# Side-chain preferences of a nanobody designed against a cyanobacterial PIN domain

The target is a PIN domain-containing protein from Cyanophyceae, and the sequence shown may be one domain of it. The binder is a 112-residue nanobody, numbered sequentially rather than by an antibody scheme.

Target sequence: MYILDTDHVSLLLEDQPRVKAKTAERARDLAITIVTVQELFNGWIGRLNDPAEANRQVILYTKLSTVVRYVKKTVVLDFDEFADRQFRQMLTTYPQLRKNRLQKDMRIASIALALDATVVTRNYRDFSQVPNLRFEDWSVEDNF

Starting nanobody: EVQLVESGGGLVQAGGSLRLSCVASGINLGNGPVAWYRQPPGNERDWVATIYGGETYYADSVKGRFTVSRDNAKNTLYLQMNSLEPEDTATYYCWDNRNSIWGQGTLVTVSS

Backbone model:
């Protein structure tokens, strides 16, 4: 199972060629988390509420609609009691992961660890700090 | 068959330097993500550094003192450790993310 982070969903919705090809190849084994759903909506809702964006409302609502259509056809993984227990245990064992800027990514990592899944991300700095977590970057070329 | 083997650990005085090596066999490290971790005595494994493609990332505690590098021709990951401090004392492990494998570890002891 592959879990796209928020950045990779954004790249996919922008039709980035490598991400689009990889998601098509892995389509039957692909998911996102509810944390990513929260971030995608927060991003567009924040811009819709920004007075500086008043002249861009049709474009912004179109982007939000695109997110809604994507979420409706995608497997969305919950942050349930099991994921929360993994998350709390991880932060207890590795206090360096308690930083506020890491909390979103650590929730995604906890879901991924609970499911033995691979996180698809460009944020190697944050995810490489999690022991035993697999991650890949679908926006870059693989040289095997 | 498939393994990572660390070497270059040992006893060093504070302020000294060591270079650790991690040789992969049975797999090709390529440009995939590979990392160094360390386990201080009586503690959990802590992340040290990651190399992925041409980019490198470091834990705050080692930034500026340690350098991770890779030689694809030798299928080897390196960790250059400078300005060593007693708190750097640990068993150092390499981690290959793509294949989900750990090395056996190499002990580094920094004496005061």
């Amino acid at each position: 199972m592959y879990i796209l982070d928020t950045d990779h969903v954004s790249l996919l919705l922008e039709d980035q060629p490598r991400v689009k090809a990889k998601t098509a190849e892995r389509a039957r084994d692909l998911a996102i988390t509810i944390v990513t759903v929260q971030e995608l909506f927060n991003g567009w809702i924040g811009r819709l509420n920004d007075p500086a964006e008043a002249n861009r409302q049709v474009i912004l609502y179109t982007k939000l609609s695109t997110v809604v259509r994507y979420v409706k056809k995608t497997v969305v993984l919950d942050f349930d009691e099991f994921a929360d227990r993994q998350f709390r245990q991880m932060l207890t064992t590795y206090p360096q992961l308690r930083k506020n800027r890491l909390q979103k990514d650590m929730r995604i990592a906890s879901i991924a660890l609970a499911l033995d899944a691979t996180v698809v991300t460009r944020n190697y700095r944050d995810f490489s700090q999690v022991p035993n977590l697999r991650f890949e970057d679908w926006s870059v070329e693989d040289n095997f | 068959e498939v393994q990572l083997v660390e070497s270059g650990g040992g006893l060093v005085q504070a302020g000294g330097s060591l270079r650790l090596s991690c040789v992969a066999s049975g797999i090709n490290l390529g440009n995939g993500p590979v990392a160094w971790y360390r386990q201080p005595p009586g503690n959990e494994r802590d992340w040290v550094a990651t190399i992925y493609g041409g980019e490198t990332y470091y834990a705050d505690s080692v930034k500026g003192r340690f350098t991770v590098s890779r030689d694809n021709a030798k299928n080897t990951l390196y960790l250059q450790m400078n300005s060593l401090e007693p708190e750097d004392t640990a068993t150092y492990y390499c981690w290959d993310n793509r294949n989900s494998i750990w090395g056996q570890g190499t002990l580094v002891t920094v004496s005061s």

The site lies mainly near the target's C-terminus, where helical residues Tyr124, Arg125, Ser128 and Gln129 lead into a loop running from Val130 to Asp137. Target Thr93 and Tyr94 form an adjoining patch. Every structure and outcome here comes from prediction, with nothing measured in a laboratory. Each variant is compared with the parent sequence, meaning the best design so far.

## The CDR2 base and the CDR3 loop

With the starting design as the baseline, T50Y lowers predicted affinity. Binder Thr50, in CDR2, packs against target Ser128 and hydrogen-bonds to it. The variant has no reliable pose, but a tyrosine ring may be too large for this close approach.

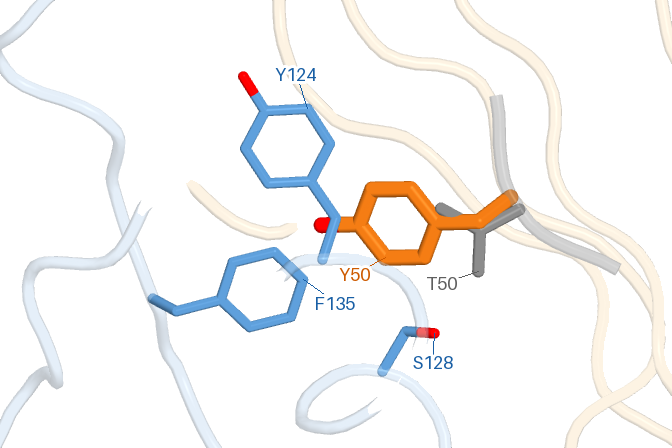
T50Y beside target Tyr124, Ser128 and Phe135, with the old side chain gray, the new one orange and target residues blue. Dashes in these pictures mark polar contacts in a single prediction; some don't hold up in repeat predictions, and the text doesn't count them.

With S100E, modelled binding weakens. Binder Ser100, in CDR3, rests against target Arg134. Glutamate could in principle pair with that arginine, yet no dependable complex emerges, so a nearby opposite charge is evidently not enough.

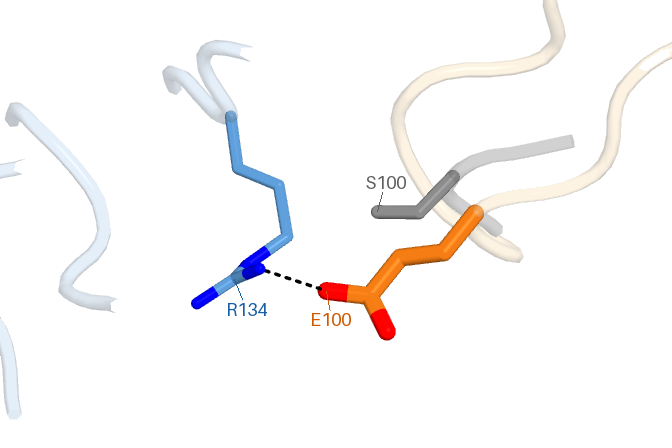
S100E beside target Arg134.

Y57F+N97L+S100R appears detrimental to predicted binding, and the docking becomes uncertain. In the parent sequence, CDR2 Tyr57 lies against target Tyr124 and Arg125, while CDR3 Asn97 hydrogen-bonds to the backbone of target Leu133 and Phe135. Leucine's side chain cannot form such bonds, and the new arginine may repel target Arg134, but the effects cannot be separated.

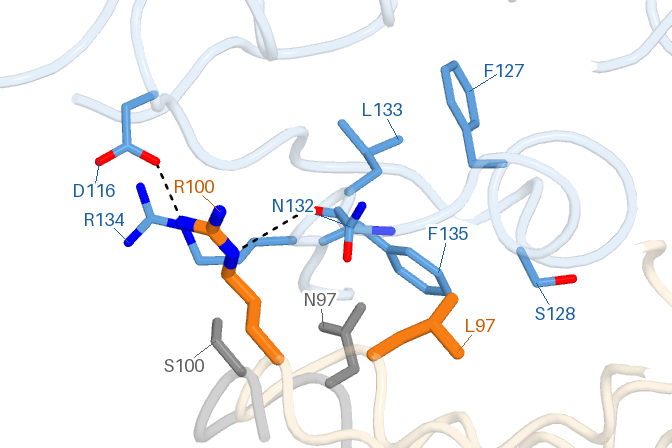
N97L and S100R with nearby target residues, including Leu133, Arg134 and Phe135.

Relative to the parent sequence, T50S makes the computed interaction weaker. Serine keeps the hydroxyl but lacks threonine's methyl group, and the binder is no longer placed with confidence. Since both a larger and a smaller residue fare worse, threonine's shape probably matters against target Ser128.

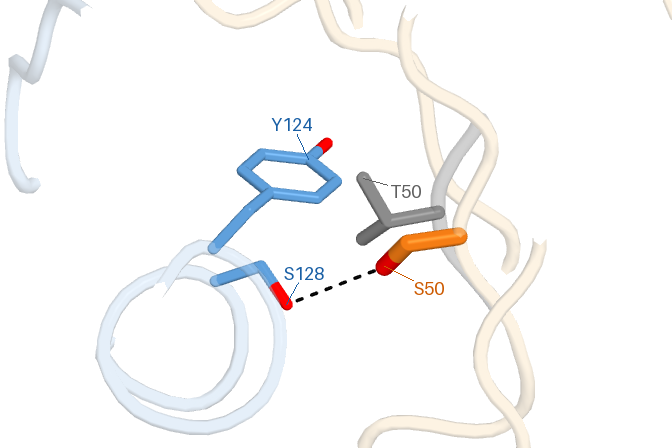
T50S beside target Tyr124 and Ser128.

With R98Y in place, predicted binding falls. CDR3 Arg98 touches Phe144, the target's last residue. An aromatic partner seems plausible there, but the variant yields no trustworthy pose. Losing the charge or flexibility of arginine may be responsible.

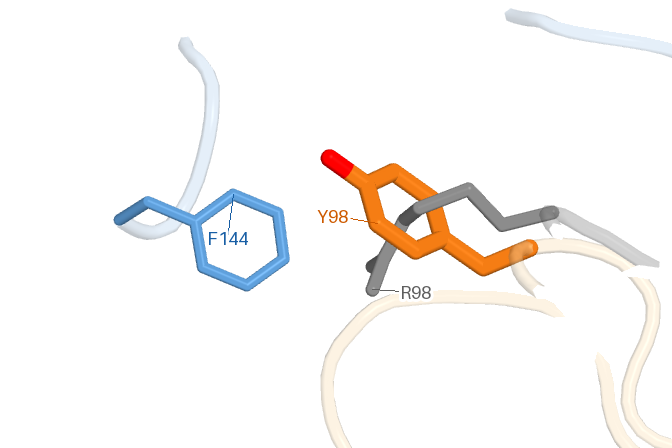
R98Y beside target Phe144.

Against the same baseline, N97F lowers expected affinity and leaves the pose unresolved. Besides bonding to the target backbone, binder Asn97 fits against target Arg134 and Phe135. This single swap suggests that a bulky, nonpolar ring cannot replace a compact amide beside exposed peptide groups.

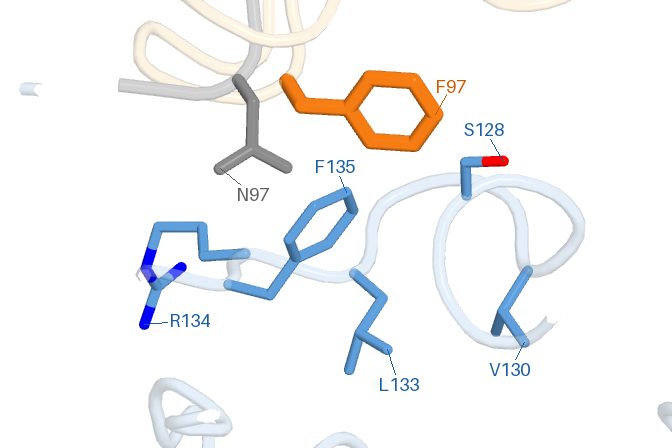
N97F beside the target loop containing Leu133, Arg134 and Phe135.

## The aromatic residues of CDR2

With Y52F+Y57W+S100Y, modelled binding weakens, and no convincing arrangement is found. Binder Tyr52 sits against target Tyr124, Phe135 and Asp137 and hydrogen-bonds to the Asp137 backbone. Phenylalanine lacks the hydroxyl that probably makes this bond, although the added bulk at binder positions 57 and 100 could also contribute.

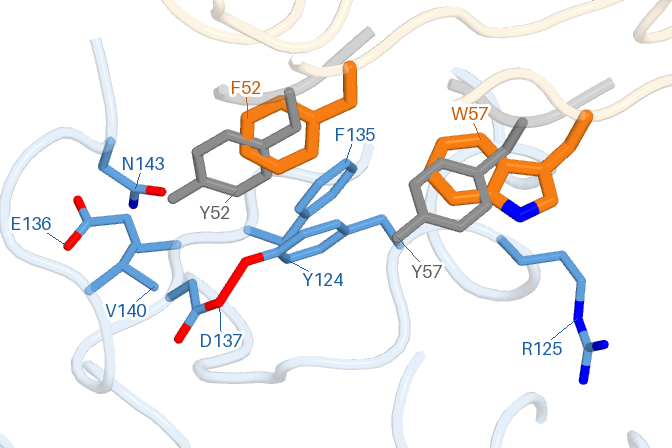
Y52F and Y57W with surrounding target residues, including Tyr124, Arg125, Phe135 and Asp137.

Y52F+Y57F+R98Y appears unfavorable for predicted binding. It removes the hydroxyls from the tyrosines flanking target Tyr124 and repeats a swap that is costly alone. With the pose uncertain, the result says little about either phenylalanine. The starting design remains the parent sequence.

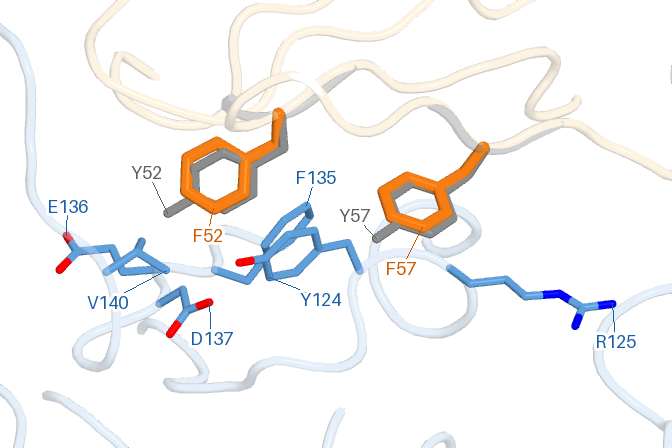
Y52F and Y57F laid onto the parent's pose, near target Tyr124, Arg125, Phe135 and Asp137.

Relative to the parent sequence, Y57F+Y58W makes the computed interaction stronger. Binder Phe57 keeps the tyrosine's packing against target Tyr124 and Arg125. Binder Tyr58 has no lasting contact, whereas Trp58 forms a backbone hydrogen bond with Arg125. That arginine also gains a salt bridge to framework Asp60 and is no longer close to the like charge of framework Lys63. Better surroundings for Arg125 may explain the gain, though neither swap is isolated. Both are carried forward.

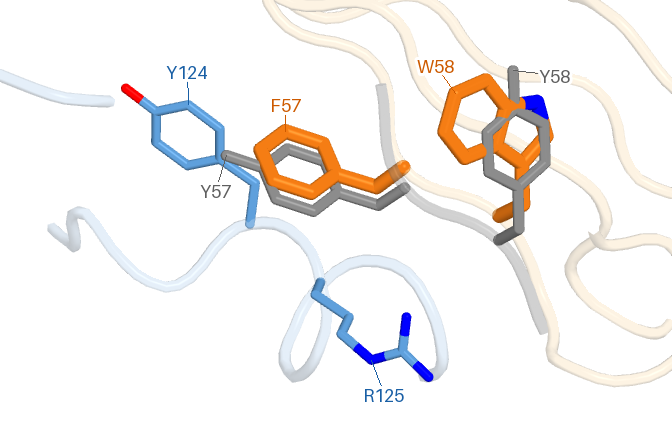
Y57F and Y58W beside target Tyr124 and Arg125.

## Contacts along the target's loop and tail

With Y52K+N97V+R98K in place, predicted binding falls sharply and a reliable pose is lost. The variant gives up the ring at binder position 52 and the amide at 97, both of which hold the target's loop. It also replaces binder Arg98, which in this parent forms a salt bridge with target Asp142. The damage may be cumulative.

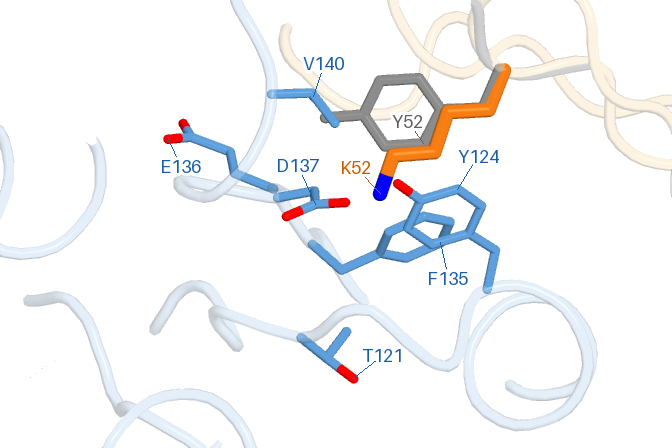
Y52K laid onto the parent's pose, near target Tyr124, Phe135, Glu136 and Asp137.

Compared with the parent sequence, S100T lowers modelled affinity. Threonine still touches target Arg134, as serine does, but binder Tyr52 loses its hydrogen bond to the target's Asp137 backbone. The branched side chain may shift how the binder sits, although the local contacts do not show how.

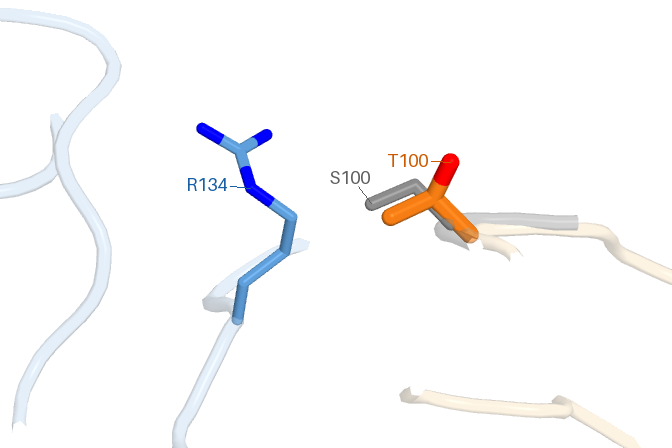
S100T beside target Arg134.

With N31Q, predicted binding improves. In CDR1, Asn31 only grazes target Asn143, and the longer glutamine merely brushes target Asp142. Elsewhere, binder Tyr52 gains packing against target Phe144. The benefit may be indirect, since the swapped residue's own contacts do not explain it. This variant becomes the parent sequence.

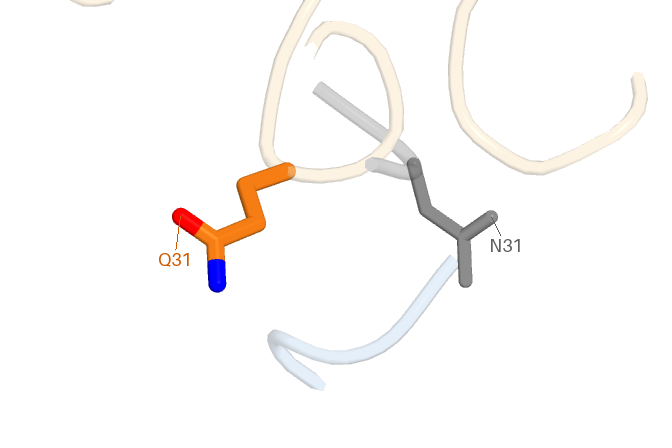
N31Q with the old binder laid onto the new pose, where no target residue is close enough to be drawn.

F57Y+W58Y+N97V appears detrimental to computed binding. Restored Tyr57 touches target Arg125 as well as Tyr124, but binder position 58 loses its backbone bond to Arg125. Binder Val97 still packs against target Arg134 and Phe135, without asparagine's bonds to the backbone. Binder Ser100 also loses the hydrogen bond it makes to Arg134 in this parent. The pattern suggests that packing does not compensate for lost polar contacts, though no one swap can be blamed.

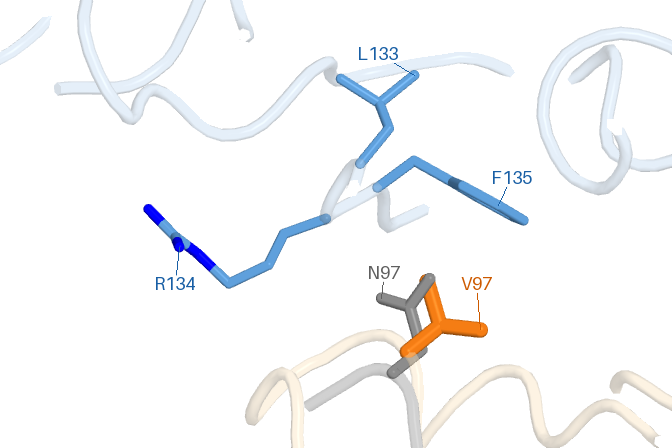
N97V beside target Leu133, Arg134 and Phe135.

## The CDR2 turn and the surface facing the target's loop

Relative to the parent sequence, G54L+E55K+S100N makes the predicted interaction stronger. The CDR2 swaps add little direct contact: Leu54 loses glycine's faint touch on target Phe144, and Lys55 just reaches target Tyr124, which glutamate does not. Binder Asn100 trades serine's hydrogen bond to target Arg134 for packing against target Asn132.

Elsewhere, framework Tyr37 gains a hydrogen bond to the target's Gln129 backbone, and CDR3 Trp95 extends onto target Pro131 and Leu133, while binder Tyr52 leaves Phe144. A closer fit around the target's loop is a plausible cause, but the credit cannot be divided. All three swaps are retained.

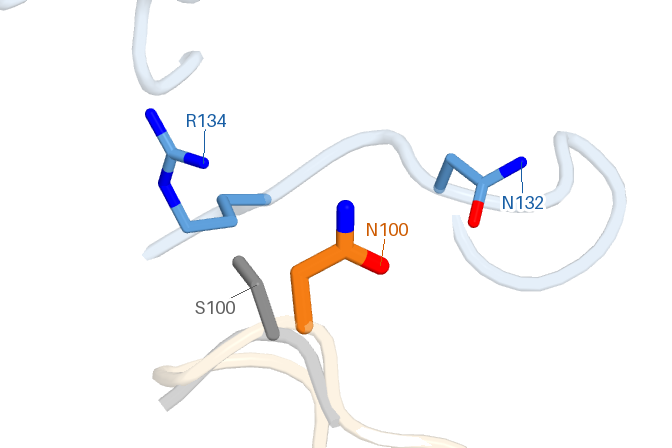
S100N beside target Asn132 and Arg134.

With W95F+R98I in place, modelled binding falls steeply, leaving no credible pose. Binder Trp95 spans target Pro131, Asn132 and Leu133, a surface that phenylalanine may be too small to cover. Binder Arg98 has only marginal contact with target Arg134 here, but its replacement could still contribute, as the tyrosine swap there is unfavorable alone.

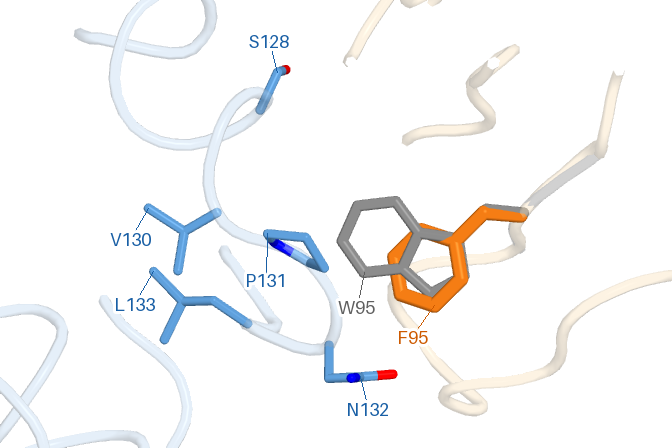
W95F laid onto the parent's pose, near target Pro131, Asn132 and Leu133.

With the parent sequence as the baseline, G53P greatly lowers predicted affinity. Binder Gly53 has no persistent target contact and the variant cannot be placed reliably, so contacts offer no explanation. Proline restricts the backbone and may distort the CDR2 turn next to Tyr52.

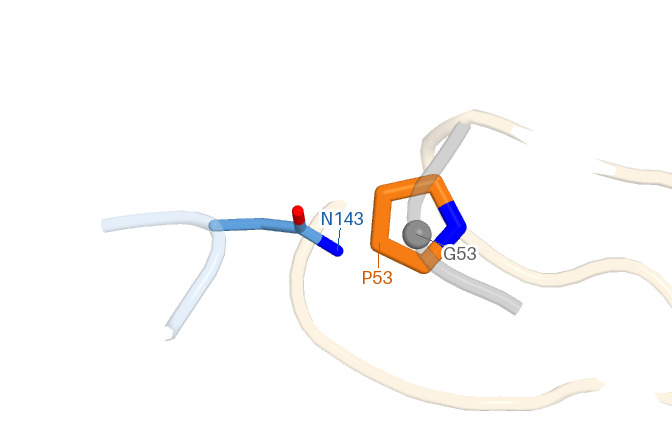
G53P laid onto the parent's pose, near target Asn143.

With Y52M, computed binding weakens. Binder Tyr52 now lies against target Tyr124, Phe135 and Glu136 and bonds to the Asp137 backbone. Methionine keeps only the Tyr124 contact, and new packing of binder Thr50 on target Ser128 does not make up the difference. Tyrosine probably suits this position because its ring and hydroxyl together bridge the target's helix and loop.

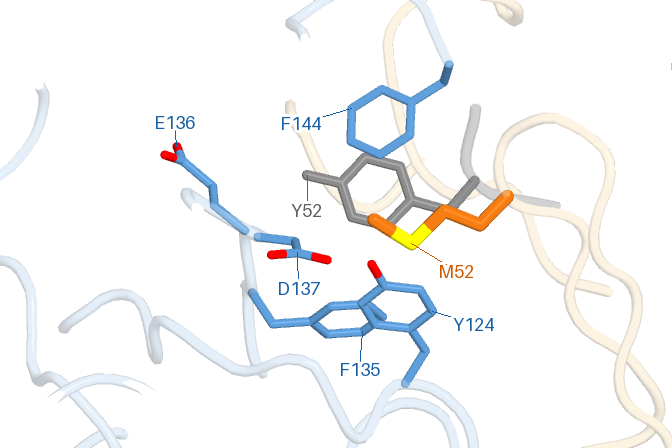
Y52M beside target Tyr124, Phe135, Glu136, Asp137 and Phe144.

## The interface as a whole

The best design carries N31Q+G54L+E55K+Y57F+Y58W+S100N. Its predicted binding is far better than that of the starting nanobody, and its interface is modelled with confidence.

Final nanobody: EVQLVESGGGLVQAGGSLRLSCVASGINLGQGPVAWYRQPPGNERDWVATIYGLKTFWADSVKGRFTVSRDNAKNTLYLQMNSLEPEDTATYYCWDNRNNIWGQGTLVTVSS

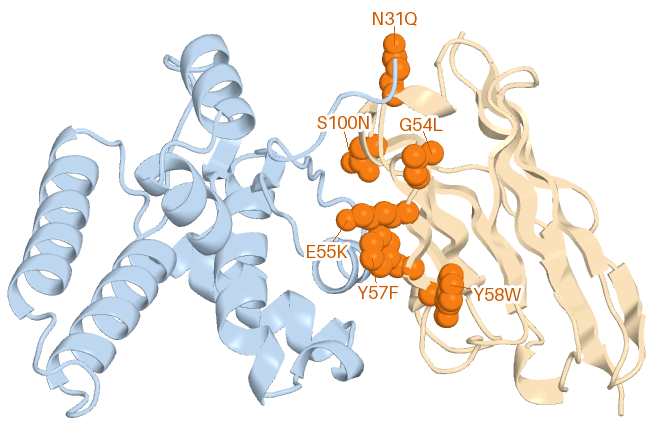
The final complex, with the target pale blue, the binder pale orange and side chains that differ from the start shown as orange spheres.

Along the target's loop, the predictions favor broad aromatic surfaces combined with hydrogen bonds to the backbone. Binder Tyr52 supplies both, and Asn97 offers a compact amide to target Leu133 and Phe135. Binder Trp95, Tyr37 and Trp102 surround target Pro131 and Asn132. Asparagine at binder position 100 and glutamine at 31 belong to the favored design, though only the glutamine is tested alone.

At the target's helix, the predictions favor threonine at binder position 50 against Ser128, with the Phe57 and Trp58 pair beside Tyr124 and Arg125 and an acidic partner, binder Asp60, for that arginine. Framework Trp47 covers the same helix, Glu44 meets target Thr93 and Tyr94, and Asp46 bonds to target Gln96. These framework residues are never varied, so their preferences are untested.

The predictions argue against resizing binder Thr50, making position 97 nonpolar, or replacing Tyr52. They also disfavor proline at 53, tyrosine at 98, and glutamate or threonine at 100. Shrinking Trp95 looks risky, although that evidence comes only from a combined variant.